# Side-chain recognition between a minibinder and a Collinsella ATPase

A protein surface rich in charged side chains is already well served by water. A binder that covers it must repay the cost of displacing that water, pairing charges at workable distances and finding nonpolar contact where it can. This is the problem posed by the target here, an ATPase from Collinsella, whose sequence as shown may be a single domain.

Target sequence: MSRAAGEEYLQQAGQDDGELSVEERERRRARNEMICAIDDALADIRQRSYEGKLTRTSRWKKMAFQPKGMDARAFEEQMLLYIEQRDHADDAPAIGKLTAPRPLKVQLGDRQITDEEELPDLDVSDIVLIYGKKGIYLYSKALMSHSYAHALYQTAEDSDIATFVDVVRSESRVYPRPVAADIFMNVPYLWPVSKTLDVYEQVKSSGTFADICMTRTSRGEAYFYSNLYLSDAQGKALAEWYGVERGMNP

The binder is a helical miniprotein of 67 residues.

Starting sequence: SELERLLRKAQNKRARVERKIAMMEAKGDYSEEALQEAKRLVETLKQMIAEYKEEIREERRRRGLPS

All structures and effects on binding described here are computed predictions, with no measurement behind them. Each variant is compared with the parent sequence, meaning the best design up to that point. Mutations always belong to the binder, and target residues are identified as such. The model cannot place the starting binder on the target with confidence, so its residues have no assignable partners.

1. L41N/T44N puts two amide side chains on the same side of helix 2, in place of a leucine and a threonine. Predicted affinity falls. The variant has no reliable placement either, so contacts cannot explain the loss. Asparagine is a poor helix former, and two in successive turns may weaken the helix.

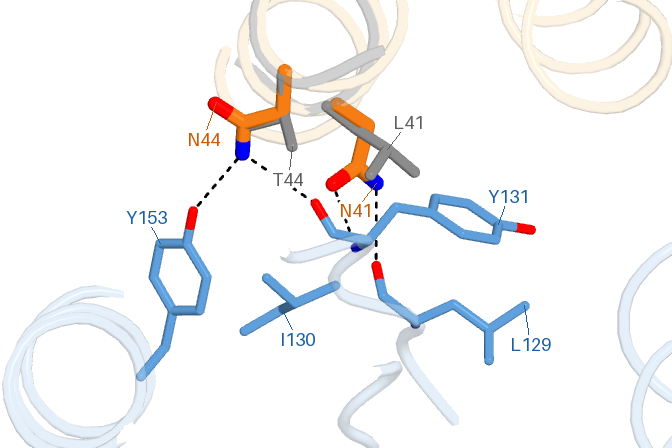
L41N/T44N near target L129, I130, Y131 and Y153, with the old binder laid onto the new pose, old side chains in gray, new ones in orange and target residues in blue. The close-ups each come from a single predicted structure, whose polar contacts are dashed; some don't hold up in repeat predictions, and the text doesn't count them.

2. K13R/A50W exchanges one positive side chain for another in helix 1 and replaces a methyl group with an indole in helix 2. By the model, this variant is less likely to bind. Its position on the target is uncertain, and the cost could lie with the broader head of arginine, the bulk of tryptophan or both.

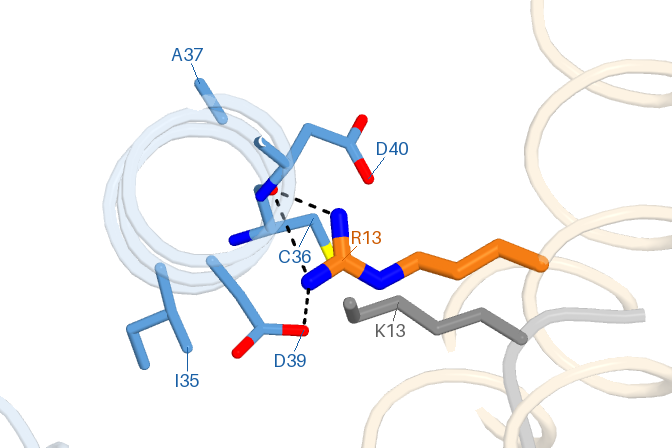
K13R with target I35, C36, A37, D39 and D40.

3. E37Y/L45E removes a carboxylate from one point on helix 2 and introduces another two turns along, where a leucine stood. The result is a predicted loss, with no dependable interface to inspect. A charge is costly wherever leucine is shielded from water, which is one possible cause, but the two mutations are not separated.

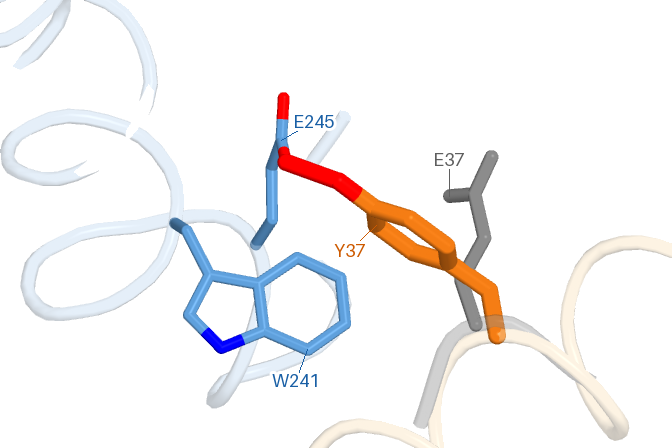
E37Y with target W241 and E245, the old binder laid onto the new pose.

4. L41V shortens a nonpolar side chain of helix 2 by one carbon. This mutation alone is expected to hurt, and the binding geometry stays unresolved. Valine, like the asparagine of variant 1, is smaller than leucine and less suited to a helix, so lost packing or lost helix stability would fit both results.

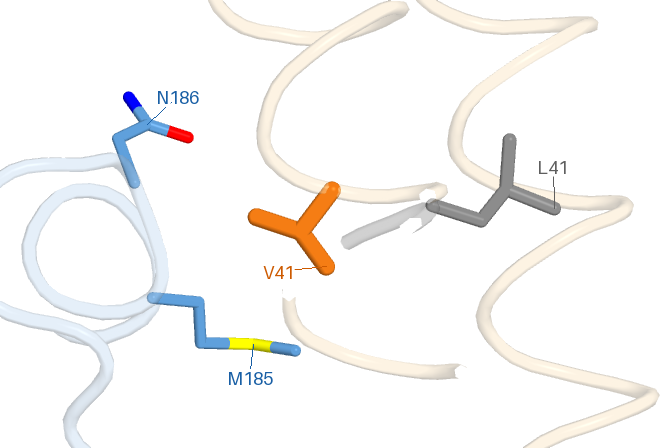
L41V with target M185 and N186, the old binder laid onto the new pose.

5. E37K/R40W reverses a charge early in helix 2 and replaces a nearby arginine with tryptophan. Predicted affinity is essentially unchanged, and the mutations are not kept. The model does, however, settle on a placement: binder K37 forms a salt bridge with target D121, while binder W40 rests against target I35 and P120. Both pairings make chemical sense, yet plausible contacts need not add up to a predicted gain.

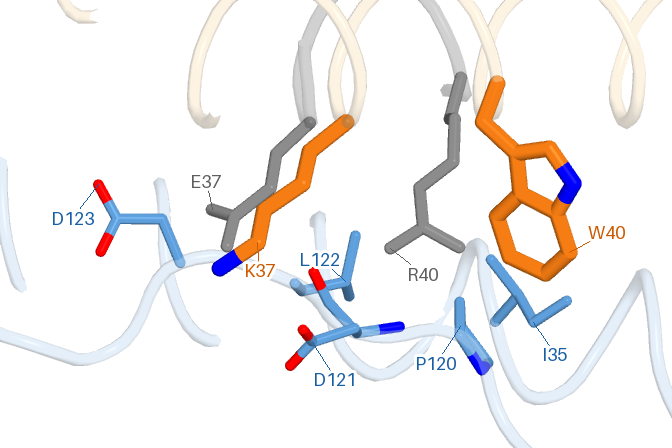
E37K/R40W with target I35, P120, D121, L122 and D123.

6. L6Y replaces a leucine near the start of helix 1 with a phenolic ring. The variant is about as likely to bind as the parent sequence, by the model, and is set aside. Binder Y6 lies against target K68. An aromatic ring can accommodate the long side chain of lysine, but the contact appears to offer no net advantage here.

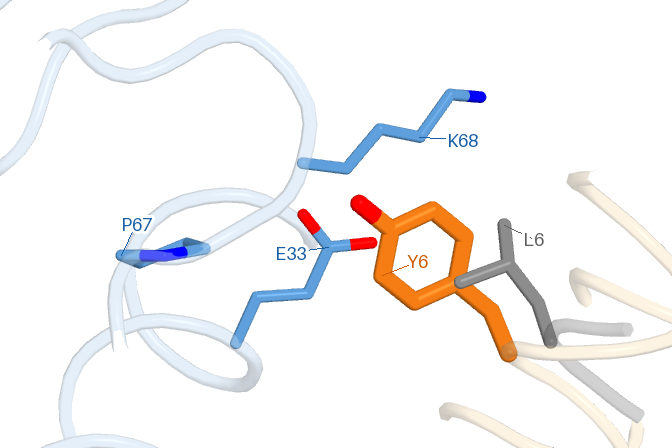
L6Y with target E33, P67 and K68.

7. E18V/E55Y takes a glutamate from each helix and substitutes more hydrophobic residues. The variant is predicted to bind worse, and it yields no trustworthy contacts to say why. Glutamate suits an exposed helix, so its replacements may leave nonpolar surface in water with nothing to cover it.

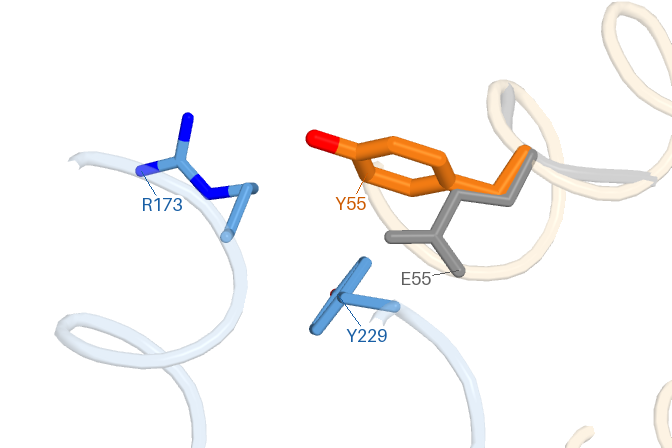
E55Y with target R173 and Y229, the old binder laid onto the new pose.

8. L6I/E55M changes a helix 1 leucine to its isomer and a helix 2 glutamate to a flexible, uncharged methionine. Predicted affinity drops, and no clear binding mode emerges. Variants 7 and 8 both lose binder E55, but each carries a second mutation, so the evidence for keeping that glutamate is only suggestive.

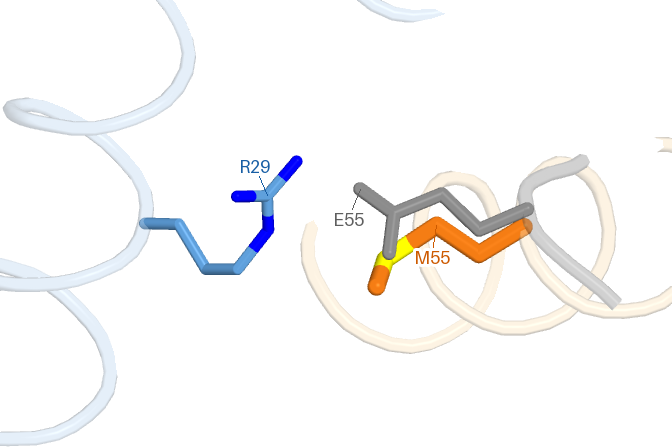
E55M with target R29.

9. T44H/K46Y installs two rings in the middle of helix 2, replacing a small hydroxyl-bearing residue and a lysine. Together they are expected to hurt. The complex is too uncertain to show whether the added bulk or the lost positive charge matters more.

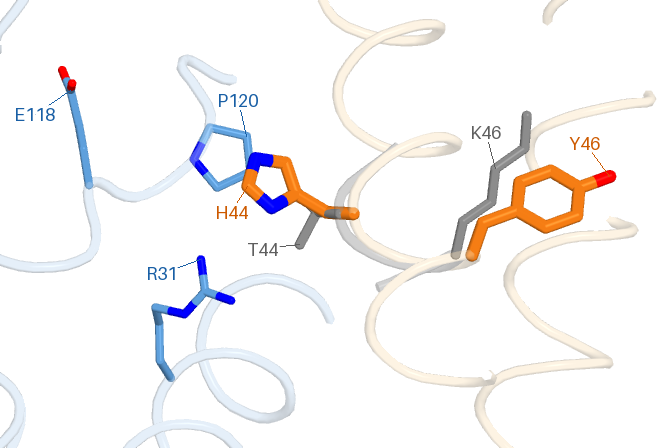
T44H/K46Y with target R31, E118 and P120, the old binder laid onto the new pose.

10. K13L/R16K alters two basic residues a turn apart on helix 1, removing the first charge and preserving the second. This pair gives a predicted loss, again without a credible placement. Lysine to leucine is the larger chemical change and so the more natural suspect, although the variant does not isolate it.

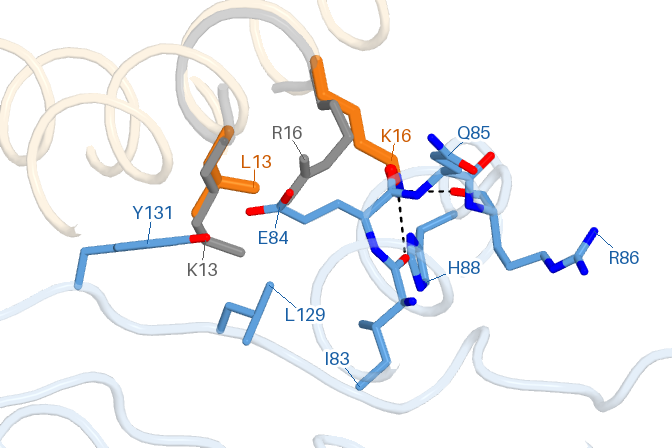
K13L/R16K with target residues including E84, R86, H88 and Y131, the old binder laid onto the new pose.

11. E37R/E55N replaces glutamates toward opposite ends of helix 2, making the binder more positive. The model rates it less likely to bind and leaves its contacts undetermined. Raising the net charge is apparently not sufficient, and a benefit from either mutation could be hidden by a cost from the other.

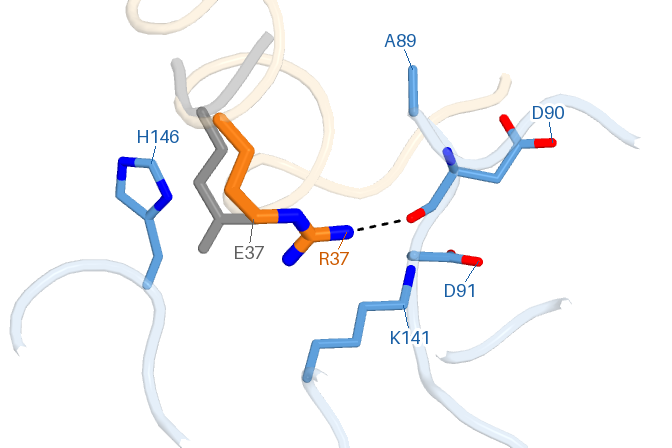
E37R with target A89, D90, D91, K141 and H146, the old binder laid onto the new pose.

12. R40D/T44E places carboxylates on successive turns of helix 2, where an arginine and a threonine stood. Predicted affinity falls, with no well-defined interface to account for it. Alongside binder E37 and E43, the new residues form an acidic cluster whose mutual repulsion may strain the helix.

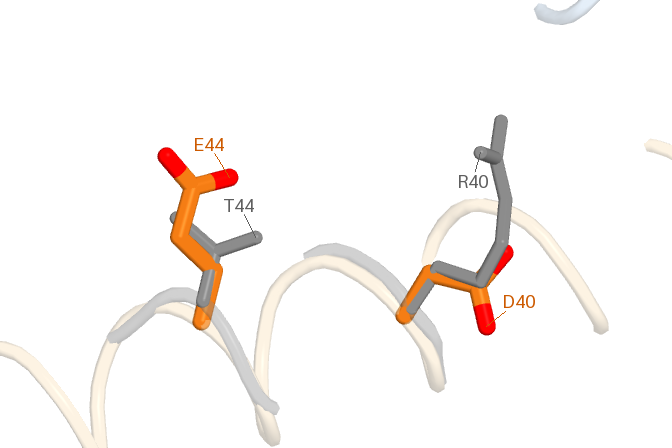
R40D/T44E, with the old binder laid onto the new pose and no target residue close enough to be drawn.

13. K13T replaces a long, positive side chain in helix 1 with a short, neutral one. The variant is predicted to bind worse, and its contacts cannot be assigned. This time the loss belongs to position 13 alone. Together with the arginine and leucine of variants 2 and 10, it suggests that both the charge and the shape of lysine may matter. The parent sequence is still the starting design.

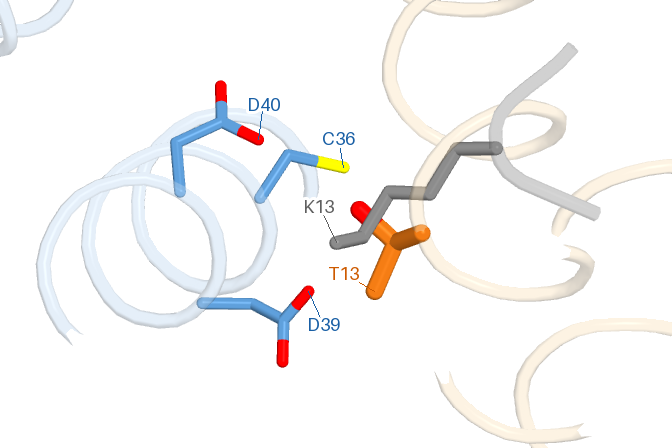
K13T with target C36, D39 and D40.

14. E51D shortens an acidic side chain of helix 2 by one methylene group. Predicted affinity rises, and this variant becomes the parent sequence. The binder now has a defined placement, in which its D51 forms a salt bridge with target R28 while also lying near the like charge of target D17. The shorter side chain may present its carboxylate to the arginine with less loss of flexibility, outweighing that repulsion. Since the charge is unchanged, geometry is the likely source of the gain.

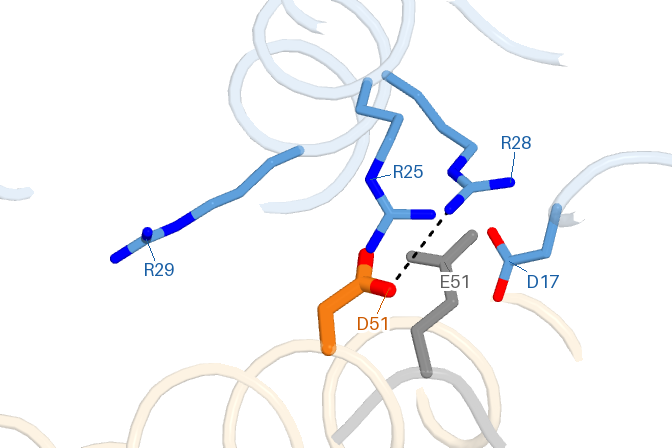
E51D with target D17, R25, R28 and R29.

15. E37R/E54V replaces two glutamates of helix 2. In the parent sequence, E37 lies against target L122 and hydrogen-bonds to the backbone of target D123, while E54 only grazes target R25. The pair brings a predicted gain, and both mutations are carried forward. The binder shifts, and its R37 forms salt bridges with target D121 and D123, also packing against the latter. Binder V54 has no consistent partner, but binder Q47 gains a hydrogen bond to target N32. Turning a negative charge positive beside an acidic loop is the most plausible explanation, though it is not tested alone. E37R also occurs in the predicted loss of variant 11, and E37K in the neutral variant 5, so any benefit seems to depend on the rest of the sequence.

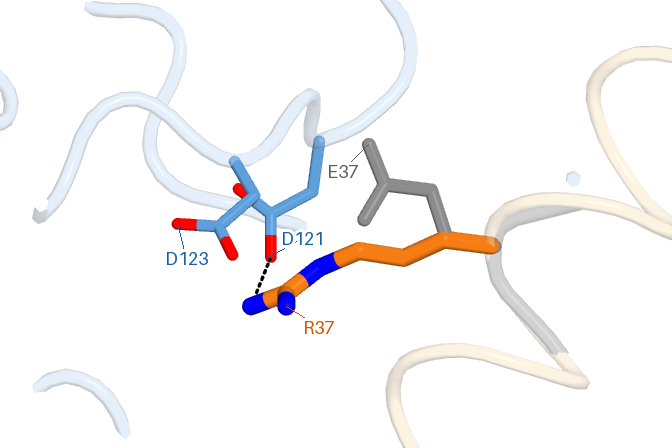
E37R with target D121 and D123, the old binder laid onto the new pose.

16. R16Y/D51A changes a helix 1 arginine that brushes target D40 and the helix 2 aspartate that pairs with target R28. Predicted affinity falls steeply, and the parent sequence is retained. The model can no longer place the binder reliably. Alanine cannot form the salt bridge, and variant 14 shows that position 51 is sensitive, so D51A is the likelier cause, although the tyrosine may contribute.

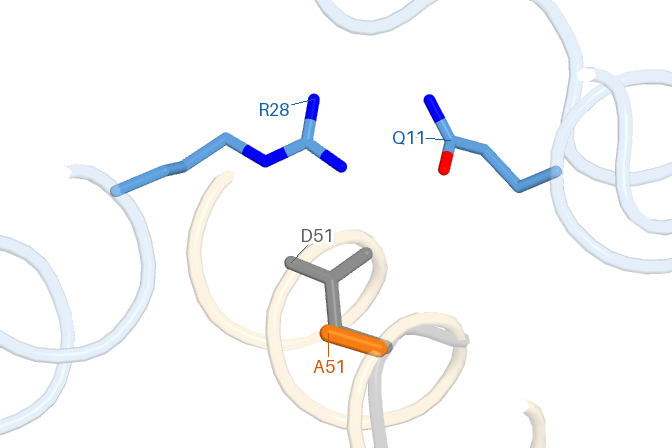
D51A with target Q11 and R28, the variant laid onto the earlier design's pose.

17. M48E/R57E adds two carboxylates to helix 2. Binder M48 is seated against target N32, E33 and C36, whereas binder R57 makes no lasting contact. The variant is predicted to bind far worse and is not kept. A defined placement is lost here too. Glutamate at position 48 would have to shed water next to the like charge of target E33, a probable penalty, though the charge reversal at position 57 cannot be excluded.

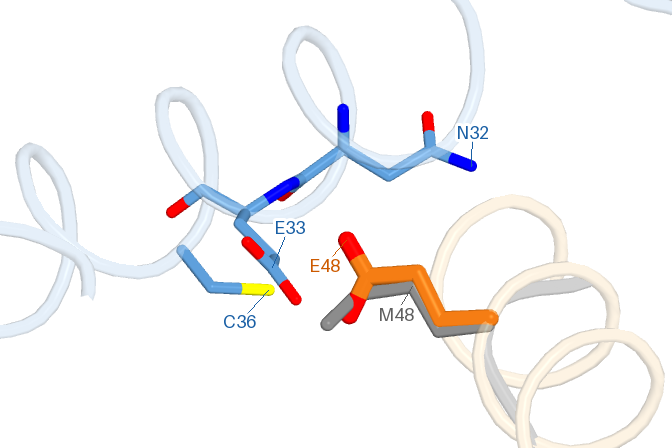
M48E with target N32, E33 and C36, the variant laid onto the earlier design's pose.

18. R16H/M48L puts histidine in place of the arginine at the edge of target D40, and leucine in place of the methionine lying on target N32, E33 and C36. These mutations are expected to help, and both enter the parent sequence. The binder shifts so that its L48 packs against target R29, N32 and E33, while its H16 has no regular partner. Elsewhere, binder K9 gains a salt bridge with target D40, and binder D51 and Y52 gain packing against target R29 and E33, respectively. The salt bridge from binder E2 to target K68 is lost. Leucine keeps position 48 nonpolar, and its branched shape may seat the binder better along the target helix, but removing the arginine could also favor the shift.

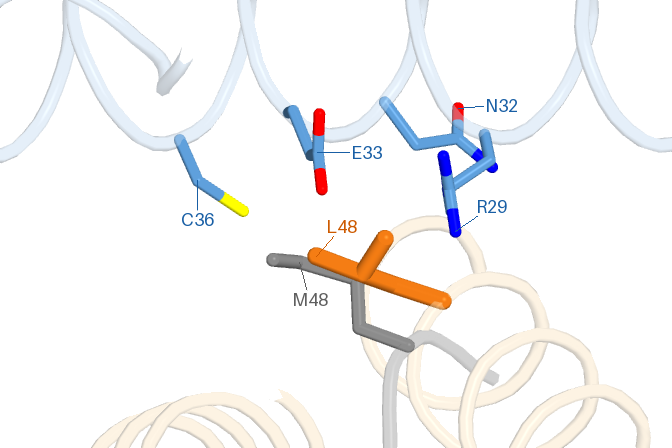
M48L with target R29, N32, E33 and C36.

The best design overall is variant 18, which carries R16H/E37R/M48L/E51D/E54V and is predicted to bind far better than the starting sequence.

Final sequence: SELERLLRKAQNKRAHVERKIAMMEAKGDYSEEALQRAKRLVETLKQLIADYKVEIREERRRRGLPS

Its interface is modelled with confidence. The binder lies along a helical stretch of the target from R25 to D40 and also reaches the target loop residues K68, D121 and D123.

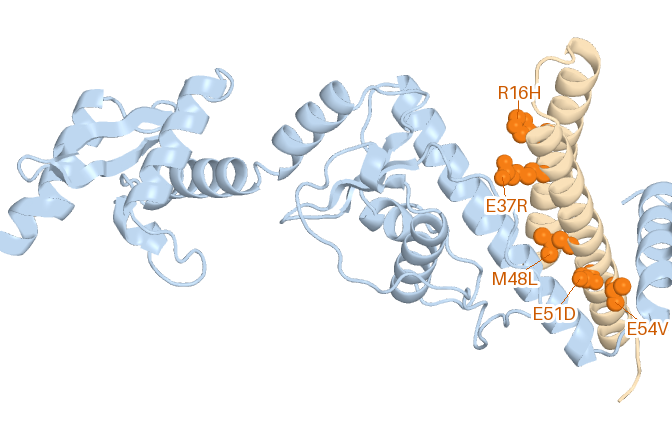
The whole final complex, with the target in pale blue, the binder in pale orange and side chains that differ from the start as orange spheres.

The predictions favor a binder that matches this target's charges patch by patch. At the basic end of the site, binder position 51 is best served by a short acid, with aspartate bridging target R25 and R28. This is the only predicted gain traced to a single mutation. The acidic patches call for positive side chains: binder K13 pairs with target D39 and D40, binder K9 with target D40, and binder R37 with target D121 and D123.

Between these patches, the predictions favor uncharged side chains that pack closely. Binder L48 covers target R29, N32 and E33, with binder T44 against target N32 and I35 and binder L45 against target C36. Binder Q47 and Y52 combine packing with hydrogen bonds to target N32 and E33, respectively. At the margins, binder E2 touches target K68, and binder V54 now meets target R25.

The predictions disfavor threonine at binder position 13 and valine at position 41, even though L41 is not among the final contacts. Paired mutations also argue, less directly, against removing the acid at position 51 or adding one at positions 44, 45 or 48. Binder E55 remains near the like charge of target E26, yet every variant that replaces it, always with a second mutation and on the starting sequence, is predicted to bind worse, so the value of relieving that repulsion remains open.